# Tuning a helical minibinder against a bacterial restriction endonuclease

A tryptophan stands out on one helix of this bacterial restriction endonuclease, beside a leucine-rich stretch of a neighbouring helix. A 64-residue minibinder is modelled against this surface.

Target: MSESVLTKQAIERLSSDFEIKQEVIGHNAFYNKDVRIDLMLRAKPHLVQHGFINEWFGVECKWAEGVNGQTAKTTKAVWQAITYAQSTFNINGAISVPRFVAVLTPNLEPLIEQHISTLLQLSLYGCVARMYFYKDGNWGIKFASIYSRSGPSIGEYYVSKRQLPKYRAGSIA

Starting binder: SLEYVLKEKKEDFKEVIEFGKKVKQLFLLLGNLAGAKMADEKLKEKLKDLEEFFKEEIKKAKAQ

Nothing here is measured in a lab: the structures are computed, and each effect is judged from how a predictive model rates the interface.

At the start, the binder's first helix runs past target T71, T75 and the tryptophan, W79, while its second meets target T118, L122 and L124. Each candidate edits the incumbent, the best design so far, and is compared with it.

## 1. K42E

K42E is predicted to diminish binding sharply. Binder K42, on the second helix, packs against target L122, whereas the glutamate version has no reliable placement. Lysine's longer hydrocarbon stem may cover the leucine better, though the charge reversal could also matter.

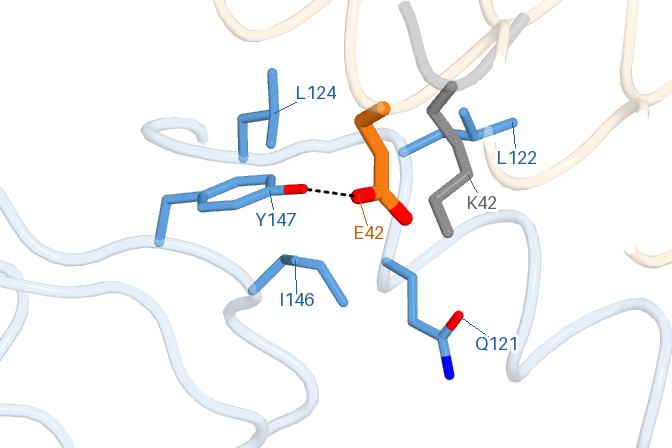
K42E near target Q121, L122 and L124, with the old side chain gray, the new one orange and target residues blue. Here and below, any dashes link polar atoms that lie close in one sampled model; some don't hold up in repeat predictions, and the text doesn't count them.

## 2. F19V

A large predicted loss of binding follows F19V. On the binder's first helix, F19 spans target T75, V78, W79, L119 and L122. With valine, the docking becomes uncertain. A short side chain that branches beside the backbone probably cannot reach across this hydrophobic hollow.

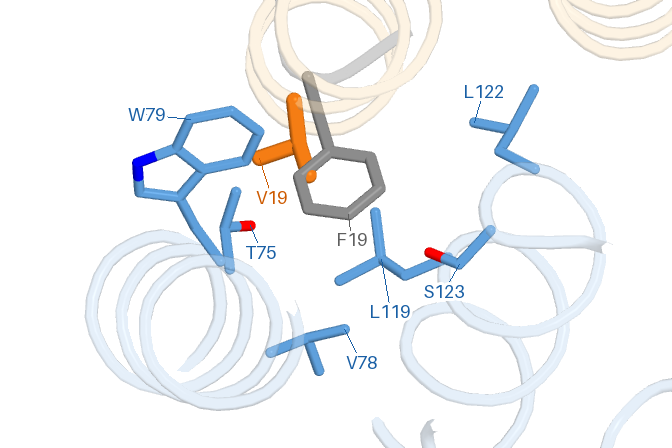
F19V, overlaid on the earlier pose, among target V78, W79, L119 and L122.

## 3. K22Y

K22Y is predicted to diminish binding greatly. Binder K22 lies against target W79, and the tyrosine candidate finds no convincing position. Although aromatic rings can stack, this spot may need a slender chain that bends along the tryptophan.

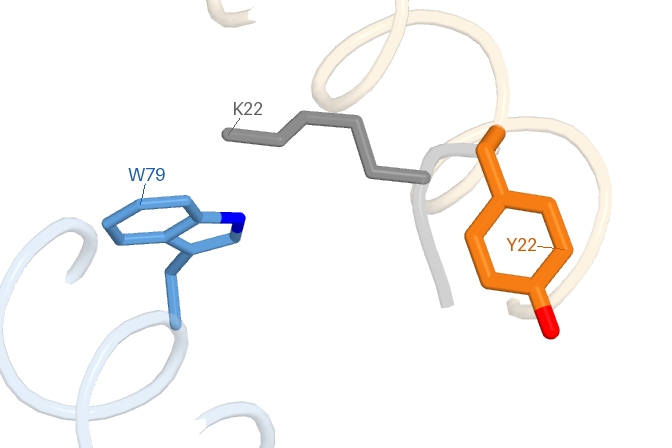
K22Y beside target W79.

## 4. A39G

Predicted binding falls with A39G. Binder A39 only grazes target L122, yet removing its methyl group leaves the complex poorly defined. Glycine favors helices much less than alanine does, so a loosened second helix is a plausible cause.

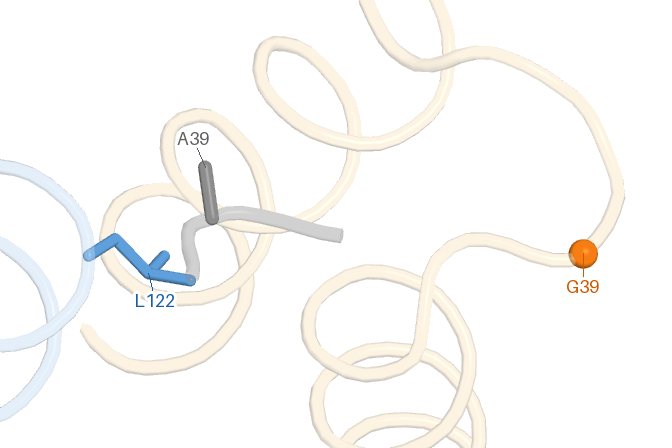
A39G near target L122, superimposed on the earlier pose.

## 5. A39K

A39K is predicted to diminish binding steeply. Alanine's light touch on target L122 gives way to an unresolved arrangement. Lysine suits helices, so the likelier trouble is fitting a long, charged chain beside the leucine.

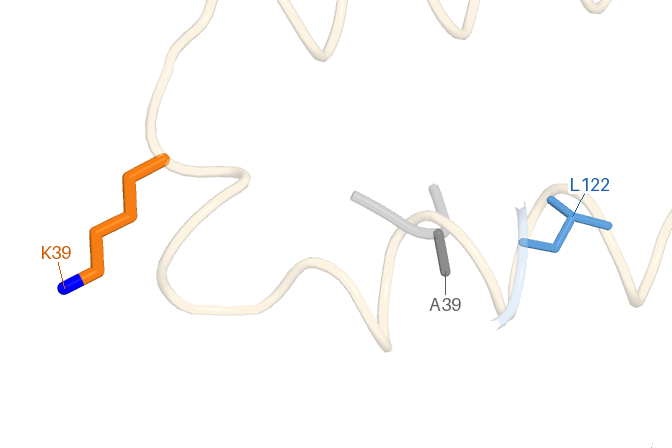
A39K next to target L122, shown on the earlier pose.

## 6. V23F

With V23F, predicted binding drops a long way. Binder V23 rests against target W79, but the phenylalanine candidate cannot be placed with confidence. Both residues are hydrophobic, which suggests that the ring is simply too bulky here.

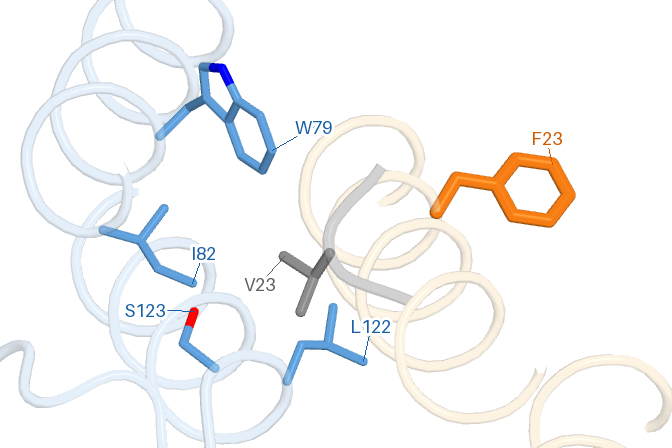
V23F, laid over the earlier pose, near target W79, I82 and L122.

## 7. A39W

A39W is predicted to diminish binding severely. Where alanine brushes target L122, tryptophan yields no dependable complex. Taken with glycine and lysine, this suggests that binder position 39 needs a residue that is both small and helix-friendly.

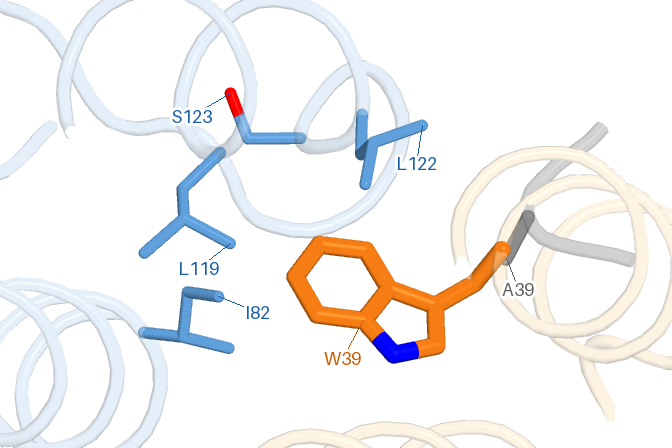
A39W among target I82, L119, L122 and S123.

## 8. F19I

F19I brings a heavy fall in predicted binding. The phenylalanine's packing from target W79 across to L122 is replaced by uncertain docking. Isoleucine is larger than valine but also branches at its first side-chain carbon, so that shared shape may be the problem.

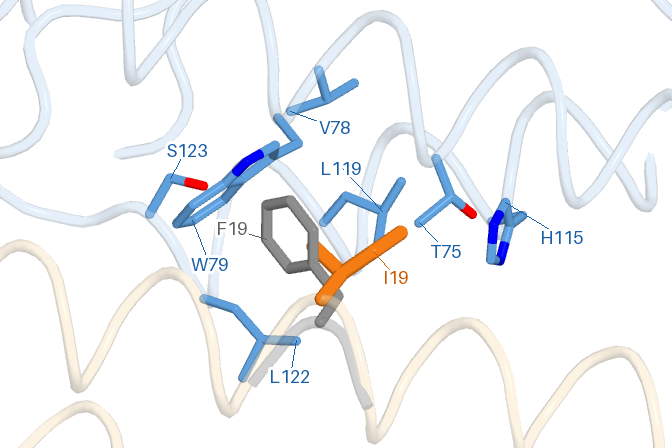
F19I, set on the earlier pose, with target T75, W79, L119 and L122.

## 9. L26M

L26M is predicted to boost binding greatly. On the binder's first helix, leucine packs against target Y31 and W79, while methionine keeps W79 and exchanges Y31 for I82. Its flexible, unbranched chain may follow this surface more comfortably.

Contacts shift elsewhere too. Binder Y4 and E8 now meet target L111, and E8 takes over from binder D12 in hydrogen bonding to target T71. Binder V23 leaves target W79, and binder F27 leaves target G126. The benefit may therefore come from reseating the whole helix. L26M is carried forward in the new incumbent.

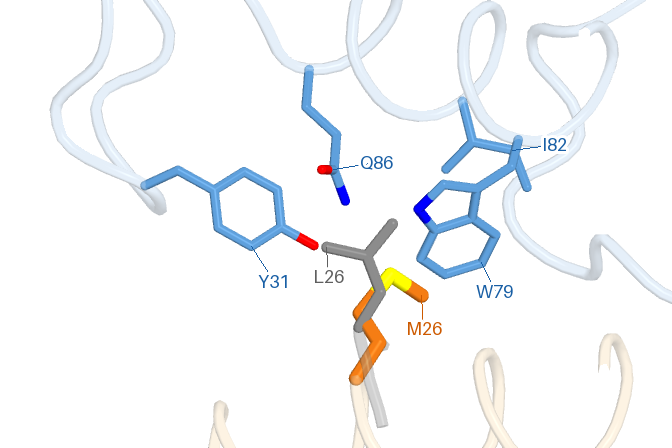
L26M with target Y31, W79, I82 and Q86.

## 10. M38R

M38R is predicted to diminish binding substantially. In the incumbent, binder M38 on the second helix hardly reaches target L124. Arginine does pack there, but binder Y4 and F54 both lose target L111. The local gain seems to come at the cost of the interface's far end.

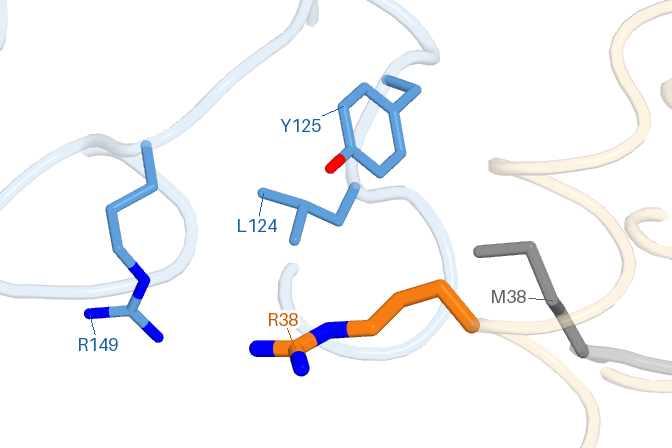
M38R near target L124, Y125 and R149.

## 11. L50Y

Predicted binding is much weaker with L50Y. Binder L50, on the second helix, skims target T118, while tyrosine holds no lasting target contact. Binder D12 switches its hydrogen bond from target H115 back to T71, and binder V23 and F27 regain target W79 and G126, respectively. Binder E15 loses target T75, and F27 loses target L124. The larger ring may push the binder back toward its starting fit.

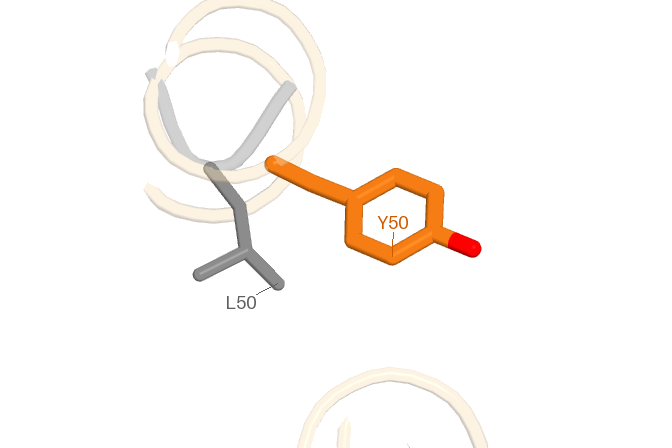
L50Y, with the old binder overlaid on the new pose and no target residue near enough to draw.

## 12. E8M

E8M is predicted to diminish binding. Binder E8, early in the first helix, hydrogen bonds to target T71 and packs on L111. Methionine keeps L111 and adds I112, but gives up the hydrogen bond. Binder Y4 gains one to target E109, while binder F54 loses target L111. The extra hydrophobic contact apparently does not repay these losses.

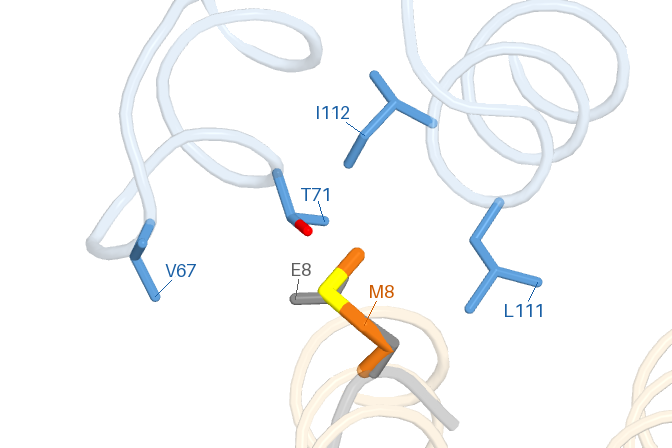
E8M among target T71, L111 and I112.

## 13. D12I

A boost in predicted binding comes with D12I. Binder D12 both packs against and hydrogen bonds to target H115. Isoleucine forfeits that bond but packs on H115 and L111, and binder Y4 gains a hydrogen bond to target E109.

The Y4 bond also appears with E8M, so it is unlikely to be the whole explanation. More plausibly, a nonpolar side chain suits this leucine-flanked spot better than a carboxylate, which is costly to shield from water. D12I joins L26M in the incumbent.

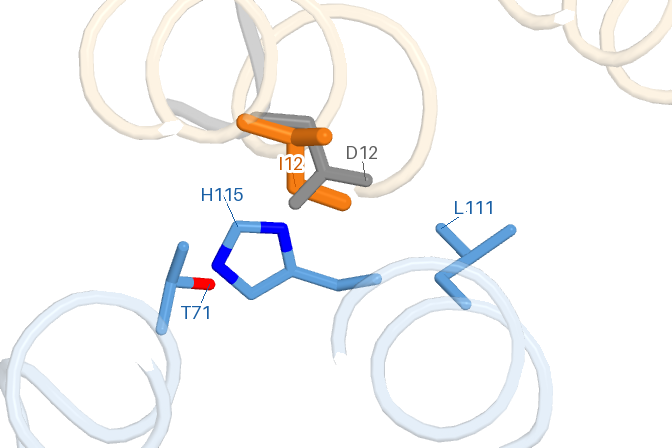
D12I with target T71, L111 and H115.

## 14. A34D

A34D leaves predicted binding essentially unchanged. Neither alanine nor aspartate at this second-helix position keeps a consistent hold on the target, which probably explains why the charge is tolerated. Binder M26 picks up target F30 without evident benefit, and the incumbent stays.

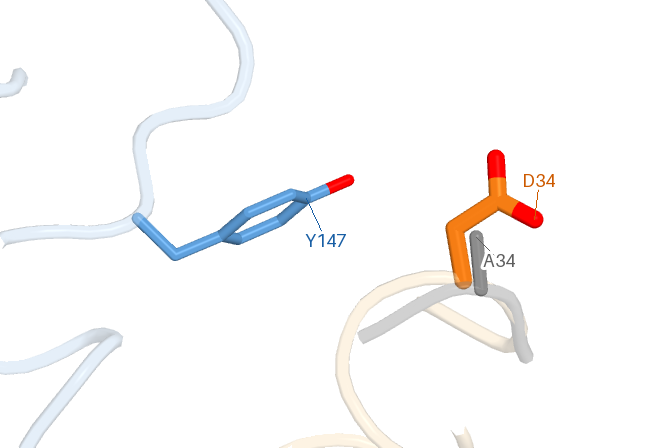
A34D near target Y147, with the old binder superimposed on the new pose.

## 15. F19L

Predicted binding holds about level with F19L. Leucine retains target W79, L119 and L122, while giving up phenylalanine's contacts with T75, V78 and I82. It branches farther out than valine or isoleucine, which may let it reach the essential part of the hollow. Those two were tried on the starting binder, however, so the comparison is imperfect. The incumbent keeps F19.

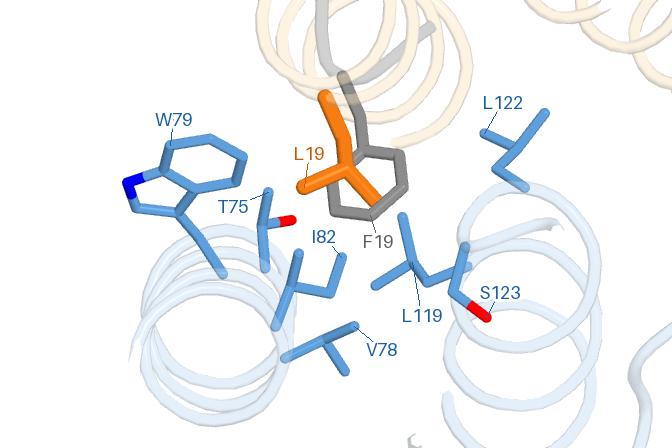
F19L amid target V78, W79, I82, L119 and L122.

## 16. K22M

K22M makes little difference to predicted binding. Methionine lies against target W79 as lysine does, although binder Y4 loses its hydrogen bond to target E109. Set beside the earlier tyrosine result, this suggests that a slim, flexible chain matters more than positive charge. The incumbent keeps K22.

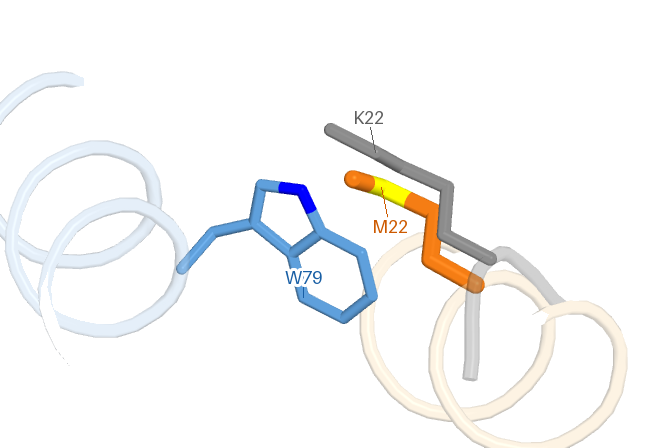
K22M against target W79.

## What the target wants from a binder

The best design carries L26M and D12I. Its interface is confidently modelled, and it is predicted to bind far better than the starting binder.

Final binder: SLEYVLKEKKEIFKEVIEFGKKVKQMFLLLGNLAGAKMADEKLKEKLKDLEEFFKEEIKKAKAQ

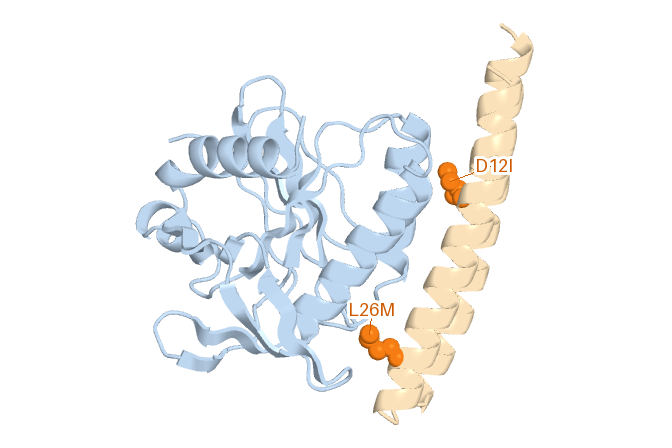
The final complex, with the target pale blue, the binder pale orange and the side chains from L26M and D12I as orange spheres.

The predictions favor a hydrophobic centre around target W79, L119 and L122. Binder position 19 fills it with phenylalanine or leucine, while flexible chains flank W79: methionine at 26, and lysine or methionine at 22.

Toward target L111 and H115, they favor isoleucine over aspartate at binder position 12, and a glutamate at 8 that hydrogen bonds to target T71. Binder Y4 and F54 also cover L111, and lost packing there accompanies some of the predicted declines. On the second helix, the preferred choices are lysine at 42, against target L122, and a small alanine at 39.

In the backgrounds tested, the models argue against valine or isoleucine at binder position 19, aromatic replacements at 22, 23, 39 and 50, and glycine or lysine at 39. Methionine at 8, arginine at 38 and glutamate at 42 are also disfavored.